User: The target is a UPF0033 domain-containing protein from unclassified Candidatus Rokubacteria.

Target sequence: MDSPHQVLDCRDELCPGPVIKVAKTLKTLGLNQVLEVHATDPGVVPDMEALAKQTGQQILEVVQEPDRTRILIRRLR

Starting antibody Fv, numbered sequentially along each chain: VH: DVQLKQSGPGLVQPSQSLSITCTVSGFSLSAYRLHWVRQSPGKGLEWLGVIKYDGPPPYNAAFISRLTISKDNSKSQVFFKMNSLQANDTGIYYCGRIGVFWFIDYWGQGTSVTVSS VL: DIQMTQTTSSLSASLGDRVTISCRASQDIYDGLNWYQQKPDGTVKLLIYYADTLHSGVPSRFSGSGSGTDYSLTISNLEQEDIATYFCQQGYSLPMTFGGGTKLEIK

Folding the sequences together gives this model.
């Protein structure tokens, strides 16, 4: 329901760039704020899942669209 | 325990091919990616390429014309082949496992390669 | 390609000292900076990943810091087993690239 606090566009970026940028951007958010990530490299989803698990964040949604993947991540720590 | 064990030659003649096998244990090659790095006196540590889960492996552009990396998941082996070796290819060649932030969390013991006339 | 520079190629220190090894990237790498230890026998181990995260099993006297283009590895309470060469590596953009290394010796 709530809009993301920030959108990070990583479309057309290859691994490892997106996961590195997302980790840094999450550090700038407040607790419980949501980052929406846009990506096209299919390797991004498993990278985001591993990132969330390793850093204690929460994946809220993974939405596959014809031209991108949208990933919503809430900062919990 | 995670281990990467390398096999391969120590001495290679100019213009010949280098082949190294990295045999892994403690994890599945279907779930992890490996990359190859070399260390030489003139250029230090250089990334050579990575074997991906699927699709063509990304190689360093400087080596793409000479390099083939492949794997056999059932044997837990990754194969490194580089053609047309010259003296400046002398060095230590490592396989390594890639973690989520593209760090190398486990390294093979290294294969010392000397290219001499 | 992103160039990684370790301006200090060798460093001599005493047991118990605190040493800091620097690494500079030619562009922002968004904290995608990793540190490795290479022992004299050639074995290589990961110490720090993502600028400041300690890898499992690594002694807490190792720490990492930095952001943007400037990063550091700090070893507190230097021990004999810390004789090694230390490399930084960026994991942000392919090809992955390494610093030239800093050789640490105990005097």
């Amino acid at each position: 329901m709530d809009s993301p606090h920030q959108v990070l566009d990583c479309r057309d970026e290859l691994c490892p760039g997106p996961v590195i940028k997302v980790a840094k951007t999450l550090k700038t958010l407040g607790l419980n704020q949501v980052l929406e990530v846009h990506a096209t490299d299919p390797g991004v989803v498993p990278d985001m899942e591993a990132l969330a698990k390793q850093t204690g964040q929460q994946i809220l949604e993974v939405v596959q669209e014809p031209d991108r993947t949208r990933i919503l991540i809430r900062r919990l720590r | 325990d995670v281990q990467l064990k390398q096999s391969g030659p120590g001495l290679v003649q100019p213009s010949q091919s280098l082949s190294i096998t990295c045999t892994v244990s403690g994890f599945s090659l279907s779930a992890y990616r490996l990359h190859w790095v070399r260390q030489s006196p003139g250029k230090g540590l250089e990334w050579l390429g990575v074997i991906k889960y699927d699709g063509p492996p990304p190689y360093n552009a400087a080596f793409i014309s000479r390099l083939t990396i492949s794997k056999d998941n059932s044997k837990s082996q990754v194969f490194f082949k580089m053609n047309s070796l010259q003296a400046n290819d002398t060095g230590i060649y490592y396989c390594g496992r890639i973690g989520v932030f593209w760090f190398i969390d486990y390294w093979g013991q290294g294969t010392s390669v000397t290219v001499s006339s | 390609d992103i160039q990684m520079t370790q301006t200090t190629s060798s460093l001599s220190a005493s047991l118990g000292d605190r040493v800091t090894i620097s690494c500079r990237a030619s562009q922002d790498i968004y904290d995608g900076l990793n540190w490795y230890q290479q022992k004299p026998d050639g074995t290589v181990k990961l110490l720090i990943y993502y600028a400041d995260t300690l890898h499992s099993g690594v002694p807490s006297r190792f720490s990492g810091s930095g952001s943007g283009t400037d990063y550091s590895l700090t070893i507190s309470n230097l021990e004999q087993e810390d004789i090694a060469t230390y490399f930084c590596q960026q994991g942000y953009s392919l090809p992955m690239t390494f610093g030239g290394g800093t050789k640490l010796e105990i005097k």

Advisor: All structures and outcomes here are computed predictions, unverified by measurement.

User: True or false: in the first trial, heavy V100Y + light Y92T is predicted to bind less tightly than the starting design.

Advisor: True, far less tightly. Heavy V100 in CDR-H3 rests against target A50 and Q54. Light Y92 in CDR-L3 lies over target G17, I20 and K21, with a backbone hydrogen bond to G17. The variant has no reliable pose, so crowding from the new tyrosine and lost packing from the small threonine are only possible explanations.

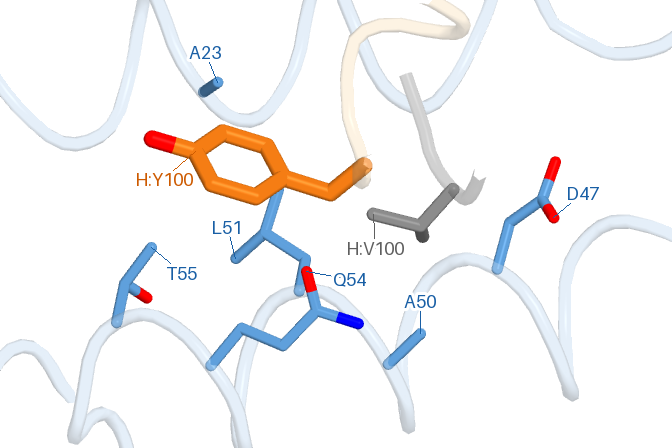
Heavy V100Y is shown near target A50, L51 and Q54, with the old side chain gray, the new one orange and target residues blue. Dashes in these pictures mark polar contacts in a single prediction; the discussion ignores those that don't recur across predictions.

User: Would heavy F101Y + light D28V + light I29V + light D31N be expected to raise or lower binding relative to the start?

Advisor: Lower it sharply, most likely. Heavy F101 sits on a hydrophobic patch formed by target I20, A23 and L51, where an added hydroxyl may be costly to bury. In CDR-L1, light I29 grazes target I20, and the two aspartates supply negative charge near target K24. The variant cannot be placed confidently, and no single cause is isolated.

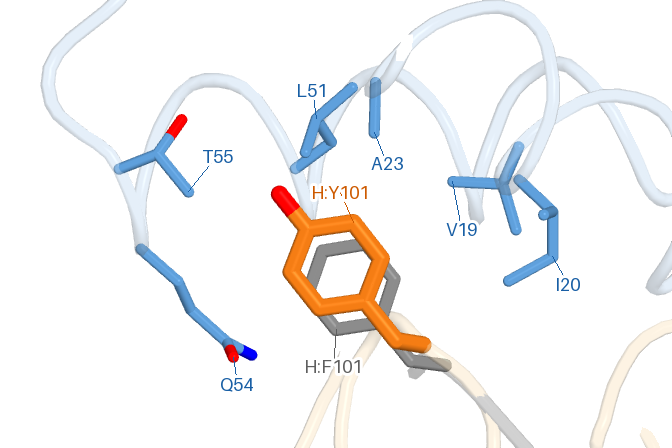
Heavy F101Y is shown with target I20, A23 and L51.

User: Where does light G91A + light Y92L land relative to the start?

Advisor: Above it in predicted binding, making it the best design so far. Light L92 keeps the backbone hydrogen bond to target G17 and the packing against I20 and K21, giving up only the packing on G17. Light A91, like the glycine, just brushes target P16 and I20. Leucine may fit this helix surface more neatly, or alanine may steady the loop, but no new contact explains the gain.

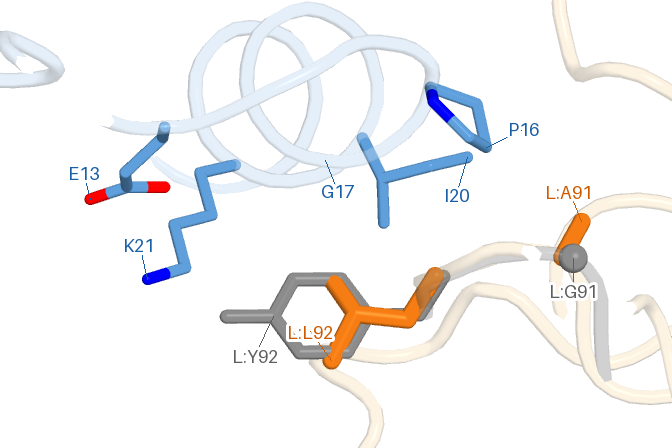
Light G91A + light Y92L is shown with target P16, G17, I20 and K21.

User: Claim: adding heavy F101D + light D28T + light Y30L + light Y50F improves predicted binding. Agree or disagree?

Advisor: Disagree; it comes out far worse. Heavy D101 hardly reaches the hydrophobic patch that phenylalanine covers, and brings a charge to it. In CDR-L2, light F50 lacks the hydroxyl that bonds to the target backbone at I20 and K24. Light L30 still meets target K21 and K24, but light T28 makes no stable contact, and light D31 and L92 lose their packing against those lysines. A new salt bridge from light D52 to target K27 evidently cannot compensate.

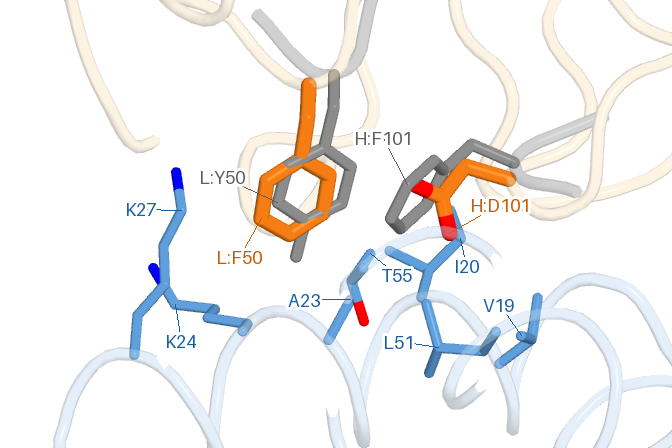
Light Y50F + heavy F101D is shown with target I20, A23, K24 and L51.

User: True or false: heavy R33D + light G32D + light Y50E + light L94W is modelled to bind less tightly than the best design so far.

Advisor: True, by a wide margin, and no dependable pose emerges. Heavy R33 in CDR-H1 forms a salt bridge with target D47, so reversing its charge probably creates repulsion. The acids at light 32 and 50 would sit near hydrophobic target I20, and tryptophan adds bulk where light L94 meets target P16. Any of these could contribute.

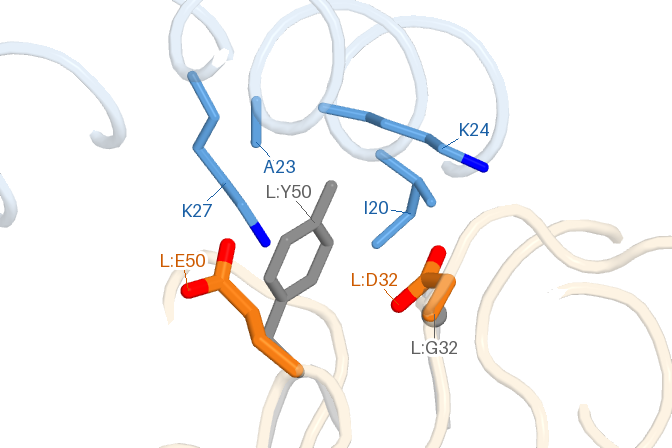
Light Y50E + light G32D, laid onto the earlier design's pose, is shown with target I20, A23 and K24.

User: Should light D31G + light S93A raise or lower binding relative to the best design so far?

Advisor: Lower it greatly, by prediction. Light D31 lies against target K24, whereas glycine only skims target I20. Light 93 stays at the fringe of target P16, and light L92 loses its packing on target K21. Removing an acid beside a lysine, perhaps while loosening CDR-L1, seems the likelier cause, though the two substitutions are not separated.

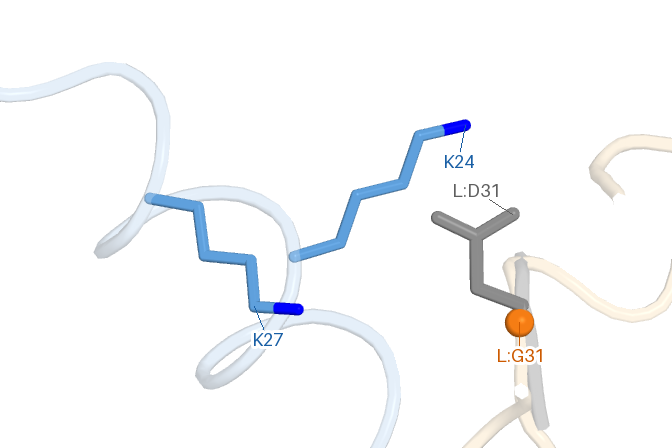
Light D31G is shown with target K24 and K27.

User: Where does heavy S30T + heavy Y53R + heavy W102F + light L94Y land against the best design so far?

Advisor: Above it in modelled binding, and all four substitutions carry forward. In CDR-H2, heavy 53 trades packing on target P46 for a salt bridge with D47, joining heavy R33. In CDR-H3, heavy F102 keeps target C15 and P16 and adds V19. Light Y94 stays on target P16, which light M96 now meets too. Heavy 30 remains off the interface, and heavy F101 loses its packing on target I20. The extra charge pairing and closer fit around the proline plausibly share the credit.

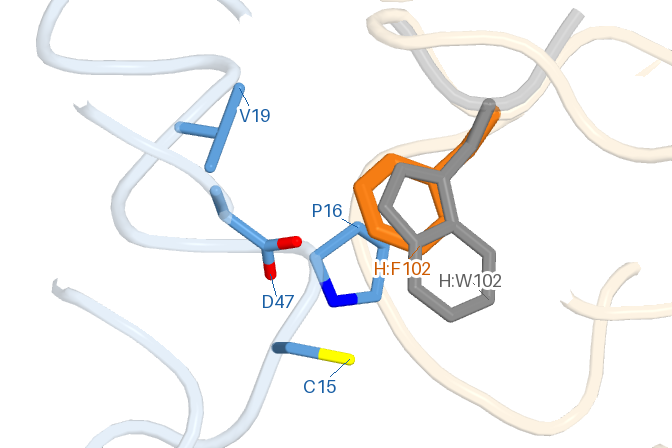
Heavy W102F is shown with target C15, P16, V19 and D47.

User: Claim: heavy R33T + heavy F101H + light Y50K + light L92I is a better predicted binder than this updated design. Agree or disagree?

Advisor: Disagree; it is much worse. Heavy T33 loses the salt bridge to target D47, and heavy H101 keeps target L51 but drops A23 and T55. Light K50 forfeits tyrosine's hydrogen bonds and puts positive charge near target lysines. Light I92 holds the backbone bond to target G17, while its packing shifts from K21 to G17. Heavy F102 and light Y30 also lose some packing, and together the losses appear to outweigh a gained bridge from light D52 to target K27.

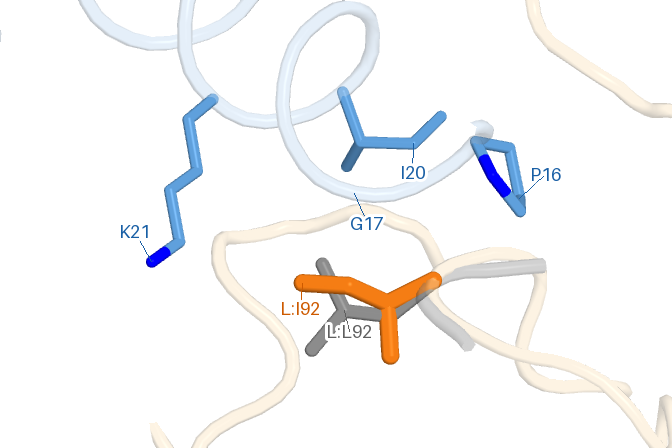
Light L92I is shown with target G17, I20 and K21.

User: True or false: heavy F101N + light Y30Q + light A91L + light L92Y should bind less tightly than the best design so far.

Advisor: True, predicted binding is far weaker, with no trustworthy pose. Polar amides replace heavy F101, which covers target A23, L51 and T55, and light Y30, which lies along target K21 and K24. That probably sacrifices nonpolar contact, since even lysine offers a hydrocarbon stem for a ring to rest on. Leucine at light 91 may also crowd target P16 and I20.

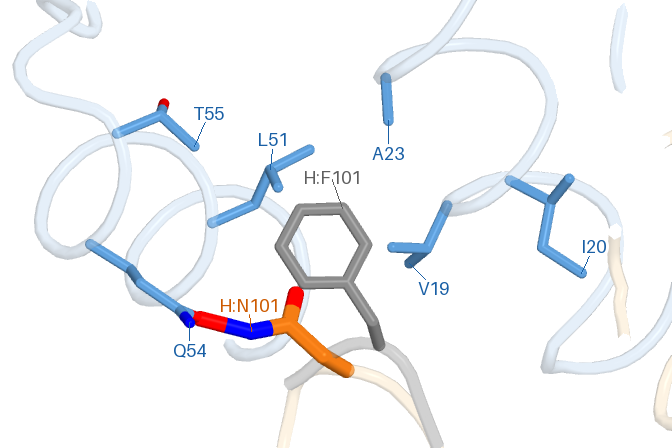
Heavy F101N is shown with target A23, L51 and T55.

User: Would heavy R53Y + heavy F102W + light L92Y + light Y94L be expected to raise or lower binding against the best design so far?

Advisor: Lower it, most likely. Restoring these starting residues removes the salt bridge from heavy 53 to target D47, the packing of heavy 102 on target C15 and V19, and that of light M96 on target P16, though light L94 still meets the proline. Heavy W102 gains a hydrogen bond to target D47, light Y92 gains one to target K21, and heavy F101 regains target I20, but these seem a poor exchange.

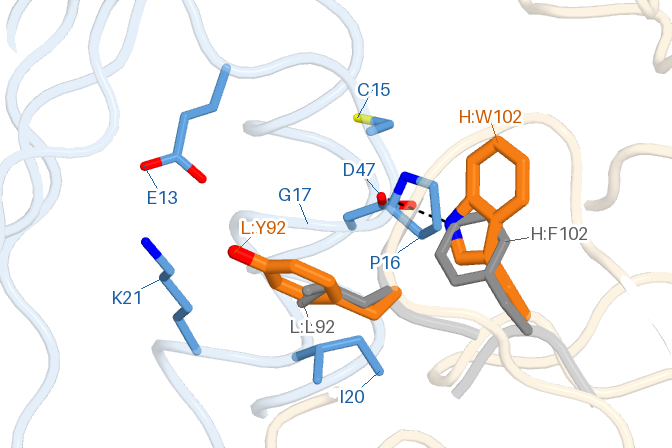
Light L92Y + heavy F102W is shown with target P16, G17, K21 and D47.

User: Where does light D28N + light Y30F + light G32I + light Y49H land relative to the best design so far?

Advisor: Far below it in computed binding. Light Y49, a framework residue, hydrogen-bonds to target Q54, which histidine may not reach. Light G32 sits close to target I20, possibly leaving no room for isoleucine. The other substitutions remove a charge and a hydroxyl near target K24. The variant's pose is too uncertain to distinguish these explanations.

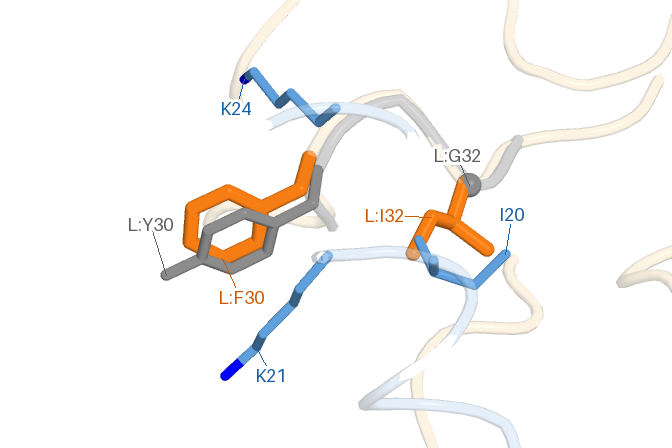
Light Y30F + light G32I, laid onto the earlier design's pose, is shown with target I20, K21 and K24.

User: Claim: heavy F101L + light D28G + light G32N + light Y50F outdoes the best design so far. Agree or disagree?

Advisor: Disagree; expected binding is far worse. Heavy L101 still covers the hydrophobic patch, swapping target T55 for I20. Light N32 now presses against target I20, and light G28 is out of contact. Light F50 again loses the hydrogen bonds to the target backbone, and light L92 loses both its bond to target G17 and its packing on K21. Those losses probably matter more than the bridge gained from light D52 to target K27.

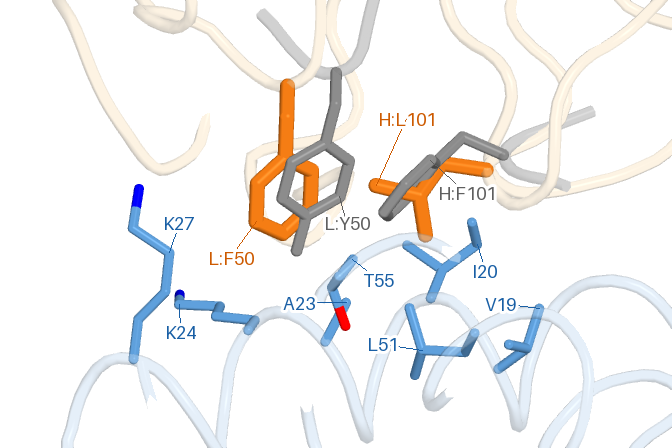
Light Y50F + heavy F101L is shown with target I20, A23, K24 and L51.

User: True or false: heavy V100L + light D28Q + light D31E + light Y50R is predicted to bind less tightly than the best design so far.

Advisor: True, it is weaker. Heavy L100 adds target V19, heavy F101 picks up target V19 and I20, light E31 bridges to target K24 and K27, and light D52 also pairs with K27. Light Q28 makes no lasting contact. Light R50, however, retains only the packing on target A23. Losing the tyrosine's hydrogen bonds may cost more than all those additions provide.

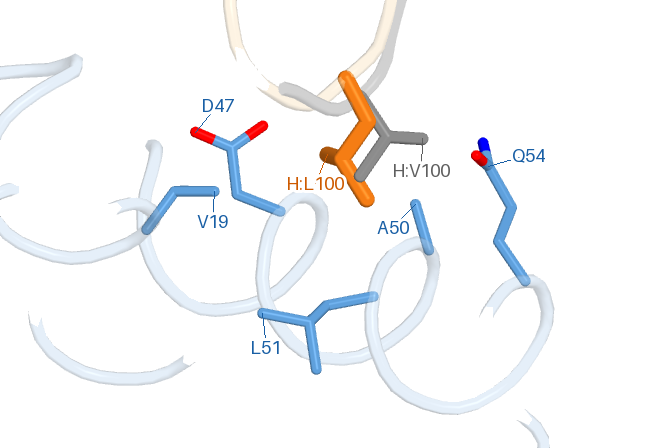
Heavy V100L is shown with target V19, A50, L51 and Q54.

User: Relative to the best design so far, would heavy R53F + light Y94T be expected to raise or lower binding?

Advisor: Lower it, most likely. Heavy F53 cannot form arginine's salt bridge with target D47 and finds no stable contact instead. Light T94 only grazes target C15 and P16, where tyrosine rests firmly on the proline. Either loss could explain the decline.

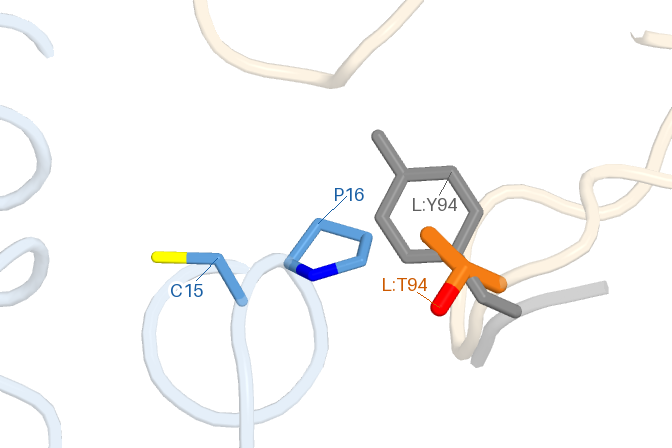
Light Y94T is shown with target C15 and P16.

User: Where does light S93T + light M96F land against the best design so far?

Advisor: Below it in predicted binding. Both CDR-L3 positions keep their roles, with light T93 brushing target P16 and light F96 resting against it. Light Y50 and D52 even gain contacts with target K27, so the contacts do not explain this result.

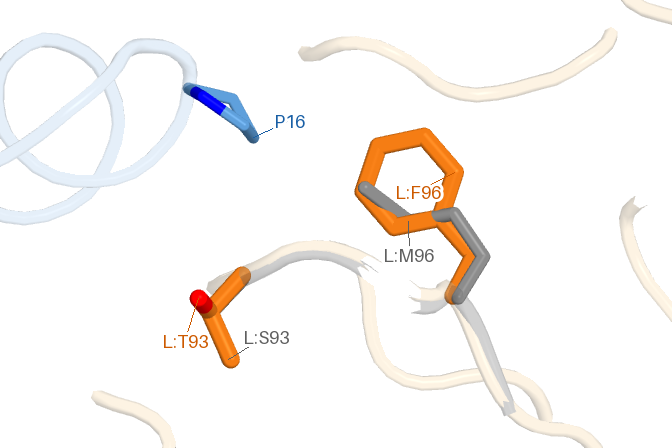
Light M96F + light S93T is shown with target P16.

User: Claim: heavy L34V + heavy K52N + heavy P57T + heavy F103S is a better binder than the best design so far. Agree or disagree?

Advisor: Agree, it is predicted to bind better, and all four substitutions are kept. Heavy 34 is in CDR-H1, 52 and 57 are in CDR-H2, and 103 is in CDR-H3. None touches the target consistently before or after, so contacts offer no explanation. They may help position neighbors such as heavy R33, R53 and F102.

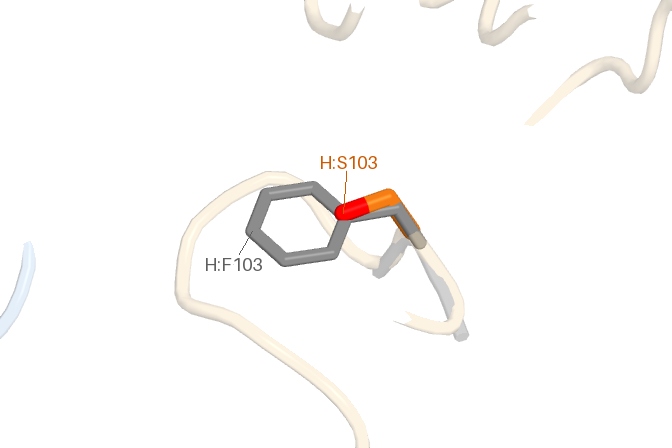
Heavy F103S is shown, with no target residue close enough to be drawn.

User: Which design is best overall?

Advisor: That last variant, with predicted binding far better than the start's. It carries heavy S30T + L34V + K52N + Y53R + P57T + W102F + F103S and light G91A + Y92L + L94Y.

Final sequence: VH: DVQLKQSGPGLVQPSQSLSITCTVSGFSLTAYRVHWVRQSPGKGLEWLGVINRDGPTPYNAAFISRLTISKDNSKSQVFFKMNSLQANDTGIYYCGRIGVFFSIDYWGQGTSVTVSS VL: DIQMTQTTSSLSASLGDRVTISCRASQDIYDGLNWYQQKPDGTVKLLIYYADTLHSGVPSRFSGSGSGTDYSLTISNLEQEDIATYFCQQALSYPMTFGGGTKLEIK

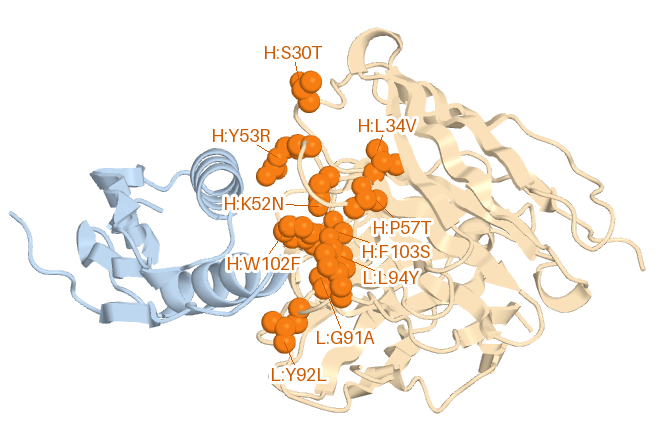
The final complex is shown with the target pale blue, the binder pale orange and side chains that differ from the start as orange spheres.

User: What does this target want from a binder?

Advisor: The predictions favor hydrophobic packing flanked by matching charges. Heavy V100 and F101 cover target A23, A50, L51, Q54 and T55, while heavy F102, light Y94 and light M96 surround target P16. Arginines at heavy 33 and 53 pair with target D47, and light D31 pairs with target K24 beside the ring of light Y30. Hydrogen bonds run from light Y50 to the target backbone at I20 and K24, from light Y49 to target Q54, and from the backbone of light L92 to target G17.

They disfavor replacing light Y50 or heavy F101, even conservatively, enlarging light G32, or removing the charges facing target D47 and K24. A salt bridge to target K27 rescues none of the variants that gain it. Every trial combines substitutions, so these preferences at single positions remain inferences.